User: The target is a DUF5615 domain-containing protein from Halobacteriales.

Target sequence: MKLLCDEHVPPAVANALRGEGIDAASLSEELGSGTKDTDLLDYAAKREYIILTNDTDFVGETGHAGILYYDDQQVSPRELAGAIRNVDDRLPDEELVDRTLFVPDGWV

Starting nanobody, numbered sequentially: QVQLQESGGGLVQPGGSLRLSCAASGSTFSILYMGWYRQPPGKQREWVATILSSGTTIYADSVKGRFAISRDNAKNTVYLQMNDLKPEDTAVYYCNANDGSSESWGQGTQVTVSS

Computed backbone of the complex, before any changes:
Amino acid sequence: MKLLCDEHVPPAVANALRGEGIDAASLSEELGSGTKDTDLLDYAAKREYIILTNDTDFVGETGHAGILYYDDQQVSPRELAGAIRNVDDRLPDEELVDRTLFVPDGWV
Amino acid sequence: QVQLQESGGGLVQPGGSLRLSCAASGSTFSILYMGWYRQPPGKQREWVATILSSGTTIYADSVKGRFAISRDNAKNTVYLQMNDLKPEDTAVYYCNANDGSSESWGQGTQVTVSS
């Protein structure tokens, strides 16, 4: 699983994901701030990145390798990273194409 | 395998209300979350609302404050209360359930908002 973390994803979450063995990239480090949602979707799709985001504008979008949505109320980086680890363990990446999954609820 | 059956669609005037129901049957104990999507005429299906196993509700911006998703666990049924309906809410509404392995979809129910 290759994750692209939206600019709003806390660094602690990205670090926890890497601690779980997940390849996590930060959008702000890759493209800089102010990237349009459509450009993020296109960038991620071309590189087969699954997008980690708290922005409801991504929910239900198509033309991507997968979207993992988390609510800002889910503030534990280790719980979120553990849930995403469970997604990766249960589902092959091709099953995430064009899907939005809601984490961490139900995945812990 | 989960089966979903939507109901409650119909024709309503702008500013009116409808309540959609989605009854789940089959392996319902495995459902992680349920939600509603809609497909407007000539457009792609778009997300409307989701209710998580925790009871947390999440809405698309276009319906926030007008629509309310709820669940009756005793009936394995999810509802979408739609208030202050607008012509742009006209769509086929689909119920969706996720069990961690796959998604299940209902056949859809038509909602038409027209004066």

Model: All structures here are modelled and all binding effects are predictions, not measurements.

User: The first trial is E103Q. In CDR3, the binder's E103 packs against target R99 and forms a salt bridge with it. Is the variant predicted to improve on the starting sequence?

Model: No, it is a predicted step backward, with no reliable bound pose. Glutamine keeps the shape but drops the charge, so this design probably depends on the salt bridge.

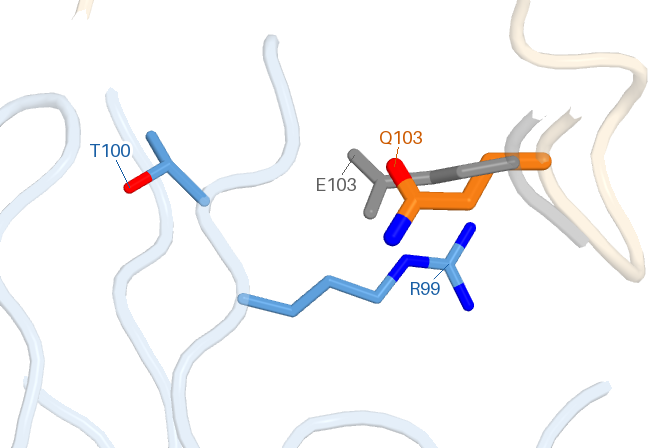
E103Q beside target R99 and T100, with the old side chain gray, the new one orange and target residues blue. Here and below, any dashes link polar atoms that lie close in one sampled model; the text goes by what most predictions agree on, which may be fewer bonds.

User: The binder's L52, in CDR2, rests on target F102 and D105. Would you expect L52R to destabilise the complex?

Model: Yes, the complex is likely to be greatly destabilised, and the model cannot place the binder confidently. Arginine could in principle pair with D105, but a compact hydrophobic side chain seems to suit the F102 ring better.

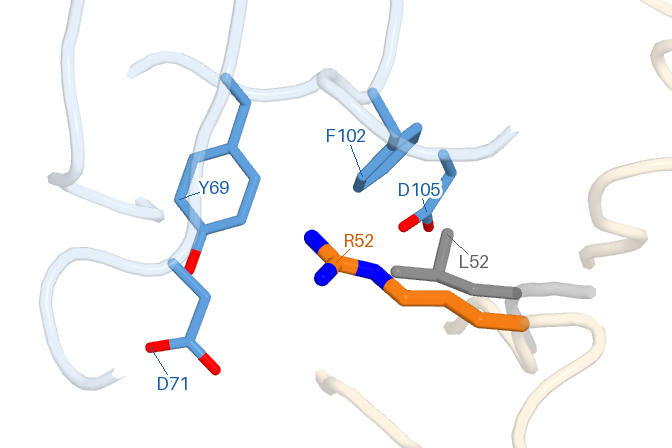
L52R with target Y69, D71, F102 and D105.

User: The binder's T50, in CDR2, packs against target F102, while its G100, in CDR3, grazes target L91 and W107. Would I regret ordering T50S+G100R?

Model: Not really; predicted binding is about unchanged. S50 still meets F102. R100 lies against target W107 and hydrogen-bonds to the target's G106 backbone, and binder N98 gains a hydrogen bond to target R99. Repulsion between R100 and nearby target R90 may cancel these gains, though the two mutations cannot be separated.

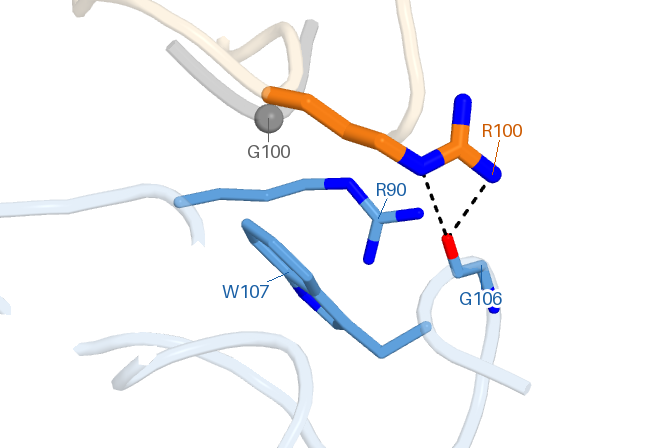
G100R with target R90, G106 and W107.

User: The binder's T56, in CDR2, hardly reaches target D71, and its S101, in CDR3, only brushes target L91 and R99. Is T56K+S101D bad news for binding?

Model: No, good news: predicted binding rises, and this becomes the parent sequence. K56 forms a salt bridge with target D71. D101 forms one with target R90 and makes a backbone hydrogen bond to target R99, while binder D99 gains a backbone hydrogen bond to R90. Matching the target's charges plausibly helps, but neither mutation can take the credit alone.

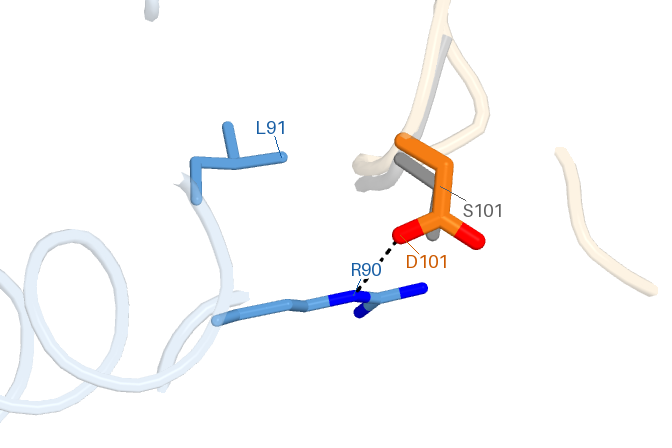
S101D with target R90 and L91.

User: The binder's G100 now lightly touches target R90, L91, R99 and W107. Would G100Y count as affinity-maturing?

Model: No, predicted affinity stays flat. Y100 packs against target R90, G106 and W107 and hydrogen-bonds to the G106 backbone, and binder N98 bonds to target R99. However, binder D99 and D101 lose their backbone hydrogen bonds to the target, so the loop appears to trade old contacts for new ones.

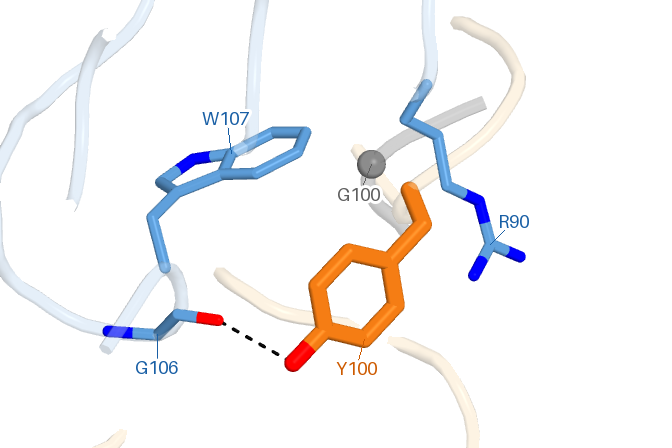
G100Y with target R90, G106 and W107.

User: In CDR2, the binder's S54 hydrogen-bonds to target D105. Would S54Y strengthen the grip?

Model: No, the modelled grip is far weaker. Tyrosine leans on D105, but the hydrogen bond is gone. A small hydroxyl side chain probably serves this carboxylate in a way that a bulky ring cannot.

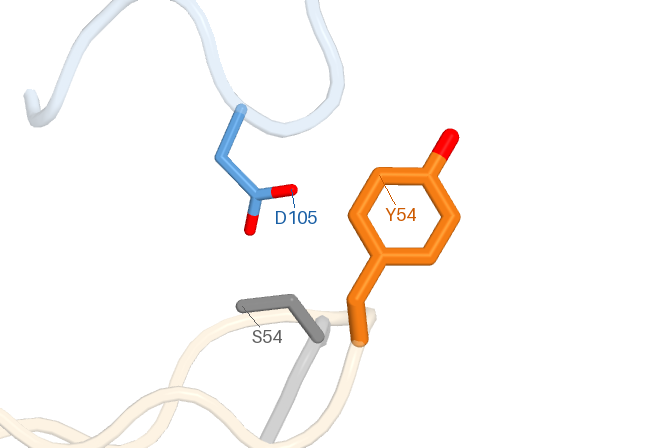
S54Y with target D105.

User: Back at the binder's G100, which skims target R90, L91, R99 and W107, is G100L predicted to improve on the parent sequence?

Model: No, the prediction is a step backward. Leucine packs against target R90 and W107, but binder L32 leaves target G106, and binder D99 loses its bond to R90. Binder Y33 also shifts its hydrogen bond from the target's F102 backbone to that of T100. The added bulk seems to disturb its neighbours without offering a hydrogen bond in return.

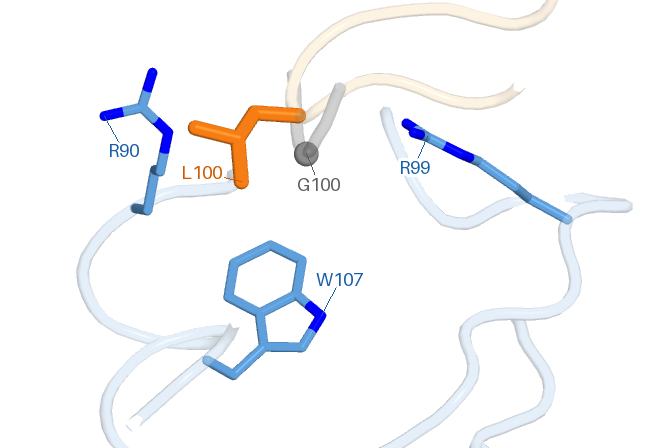
G100L with target R90, R99 and W107.

User: In the parent sequence, the binder's E103 packs against target R99 without a salt bridge. Would you expect E103K to destabilise the complex?

Model: Yes, severe destabilisation is likely, and no dependable pose emerges. The mutation puts a positive charge beside the target's arginine, so repulsion is a reasonable explanation.

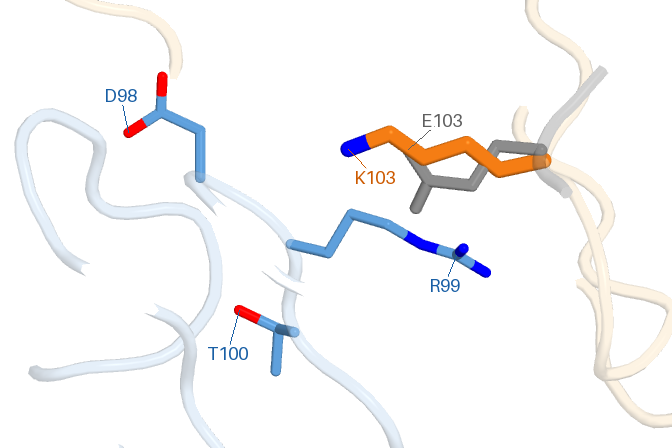
E103K with target D98, R99 and T100.

User: The binder's D101 has a salt bridge to target R90 and a backbone hydrogen bond to target R99. Is D101Y an order I'd regret?

Model: No, it improves predicted binding and becomes the parent sequence. Y101 packs against R90 and keeps the backbone bond, and binder Y33 gains contact with target L101. The gain comes despite losing the salt bridges at binder positions 101 and 56 and the bond from binder D99 to R90. An aromatic face may suit this arginine better than an opposite charge does.

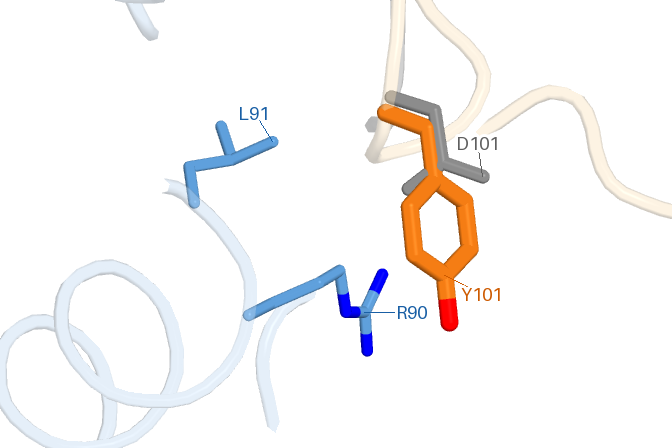
D101Y with target R90 and L91.

User: So the binder's Y101 lies against target R90, with its backbone bonded to target R99. Real talk, is Y101E bad news?

Model: Yes, predicted binding suffers. Glutamate keeps the backbone bond but neither packs against R90 nor forms a salt bridge with it. Binder K56 pairs with target D71 again, which apparently does not make up for the missing ring.

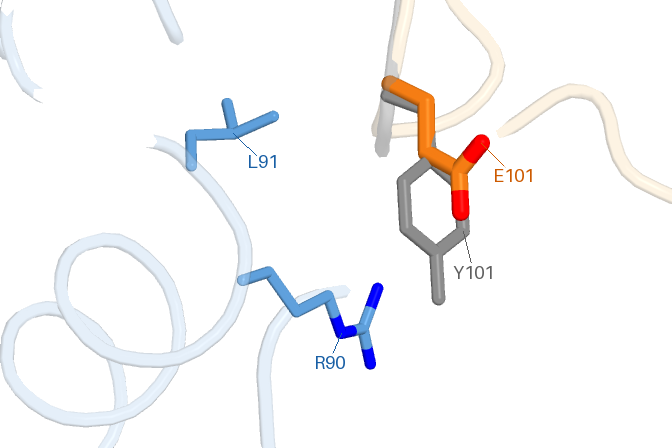
Y101E with target R90 and L91.

User: The binder's T50 sits against target F102. Would T50I be an affinity-maturing mutation?

Model: No, it erodes predicted affinity. Isoleucine still touches F102, but binder W47 and I58 lose that ring, and binder Y33 loses target L101. The larger side chain probably crowds a site that has room for threonine or serine.

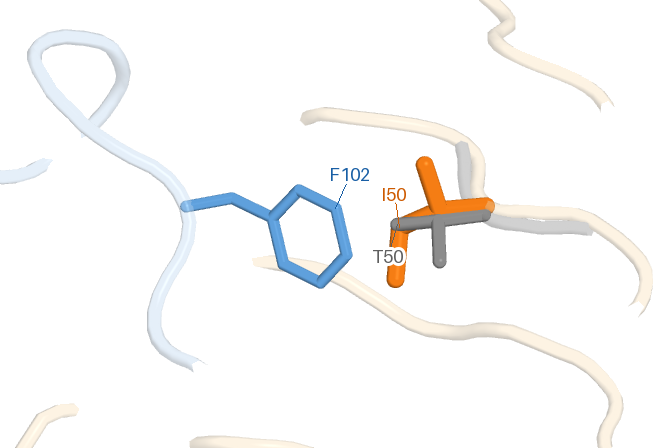
T50I with target F102.

User: The binder's G100 makes only glancing contact with target R90, L91 and W107. Would G100F tighten the grip?

Model: No, the predicted grip weakens. F100 packs against R90 and W107, while binder K56 pairs with target D71 and binder N98 bonds to target R99. But binder Y101 loses its packing on R90, so the two rings may compete. Like leucine, phenylalanine also lacks the hydrogen bond to target G106 seen with tyrosine and arginine.

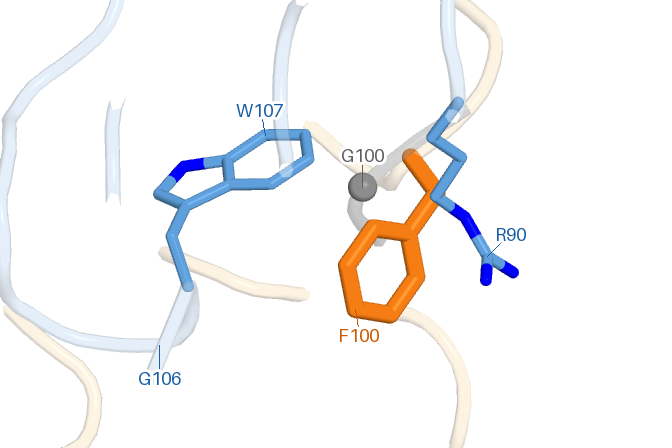
G100F with target R90, G106 and W107.

User: In CDR3, the binder's N98 just brushes target R99, L101 and W107. Is N98D predicted to beat the parent sequence?

Model: Yes, it is a predicted improvement and is carried forward. Binder D98 forms a salt bridge with target R99, although binder W47 loses contact with target F102. Aspartate adds charge with almost no change in size, which probably lets it engage the arginine without crowding the loop.

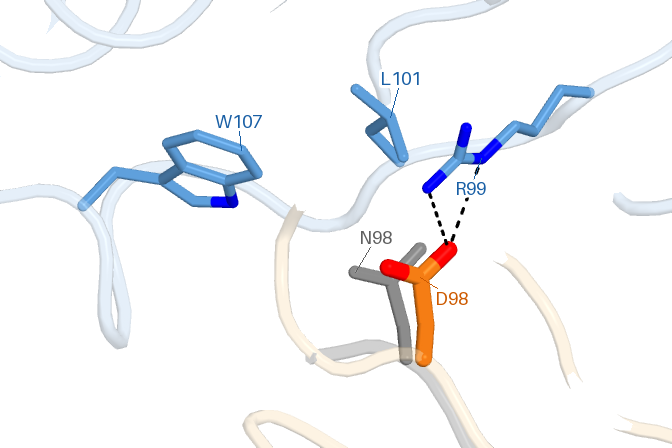
N98D with target R99, L101 and W107.

User: The binder's E103 still packs against target R99. Would you expect E103Q to destabilise the complex in this parent sequence?

Model: No, stability likely stays about the same, so E103 remains. Glutamine keeps the packing against R99. With binder D98 now supplying the salt bridge, the charge at 103 may matter less than it did in the starting sequence.

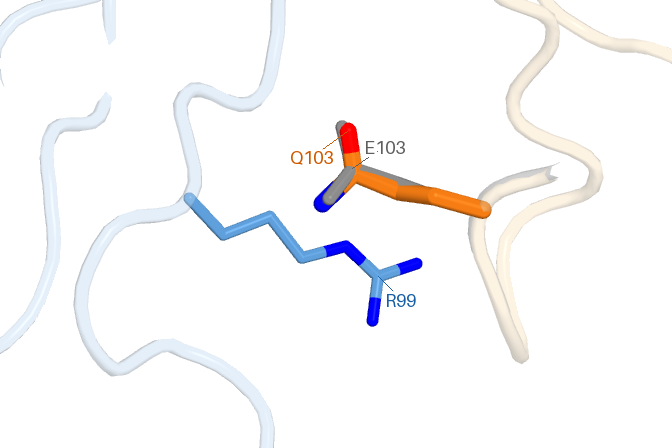
E103Q with target R99.

User: In CDR2, the binder's I58 contacts target Y69 and F102. Would I regret ordering I58V?

Model: Not really; binding is predicted to be much the same, and the parent sequence stands. The shorter valine keeps Y69 but no longer reaches F102, suggesting that this particular contact adds little.

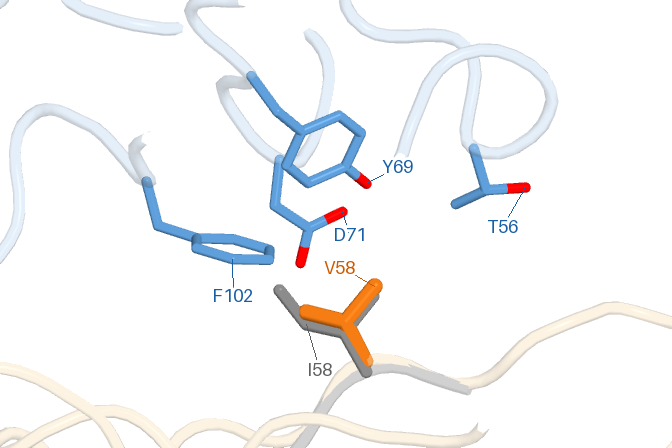
I58V with target T56, Y69, D71 and F102.

User: In CDR1, the binder's Y33 packs against target L101 and F102. Is Y33F bad news for binding?

Model: No, predicted binding rises, making this the parent sequence. F33 touches the same residues, so the contacts do not explain the gain. One possibility is that the hydroxyl, which had no hydrogen bond to the target in the preceding design, was costly to bury.

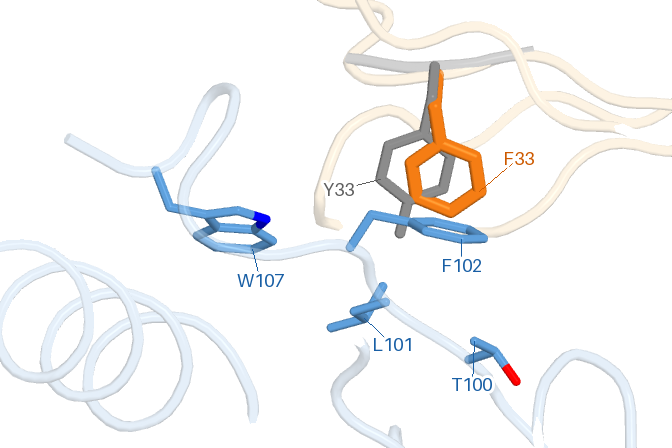
Y33F with target T100, L101, F102 and W107.

User: The binder's T50 packs against target F102, and its G100 grazes target R90, L91, R99 and W107. Would T50I+G100D mature affinity?

Model: No, predicted affinity falls sharply, and the model finds no trustworthy pose. T50I was already unfavourable alone, and aspartate may further strain the loop or crowd the binder's acidic D98 and D99. This trial cannot apportion the damage.

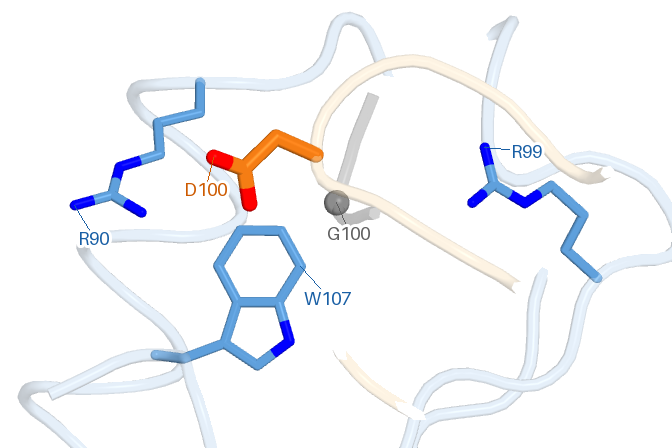
G100D with target R90, R99 and W107.

User: The binder's F33 packs against target L101 and F102, and its Y101 lies on target R90 with a backbone bond to target R99. Would F33Y+Y101S strengthen the grip?

Model: No, the modelled grip weakens. Y33 keeps F102 and hydrogen-bonds to the target's T100 backbone, but loses L101. S101 hydrogen-bonds to R90 and keeps its backbone bond, and binder I58 gains contact with target D71. The new hydrogen bonds seem not to replace the lost packing, though either mutation could be responsible.

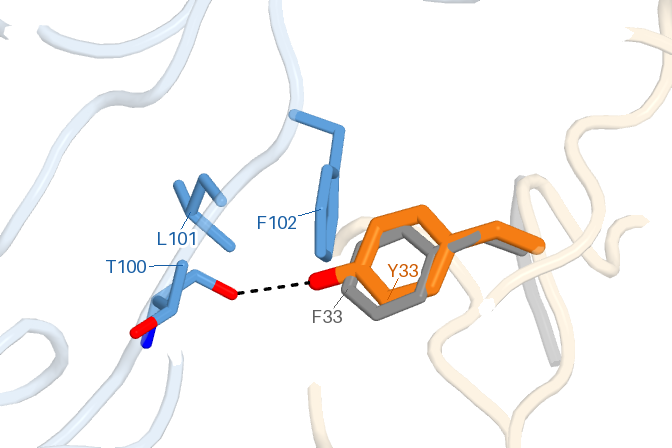
F33Y with target T100, L101 and F102.

User: Which design comes out best overall?

Model: The one carrying Y33F+T56K+N98D+S101Y, which has a confidently modelled interface and is predicted to bind far better than the starting nanobody.

Final sequence: QVQLQESGGGLVQPGGSLRLSCAASGSTFSILFMGWYRQPPGKQREWVATILSSGKTIYADSVKGRFAISRDNAKNTVYLQMNDLKPEDTAVYYCNADDGYSESWGQGTQVTVSS

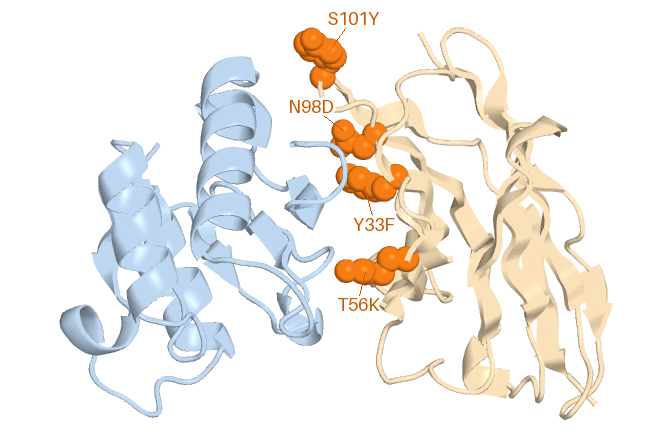
The final complex, with the target pale blue, the binder pale orange and side chains that differ from the start as orange spheres.

User: What does this target want from a binder?

Model: The predictions favor hydrophobic packing around the target's strand residues L101 and F102, provided by phenylalanine at binder position 33, leucine at 52 and a small side chain at 50. Nearby, binder I58 covers target Y69, where valine also serves, and binder L32 covers target G106 and W107. Target D105 is best met by the small hydrogen-bonding serine at binder 54.

The target's arginines call for different partners. R99 favors an acidic one, here binder D98 with E103 alongside, while R90 favors tyrosine at binder 101 over the acids tried. Binder K56 is retained, but its own value is uncertain and its salt bridge is absent from the final model.

The predictions argue against lysine at binder 103, arginine at 52, and extra bulk at 50 or 54. At binder 100, nothing tried beats glycine, and purely hydrophobic replacements are best avoided.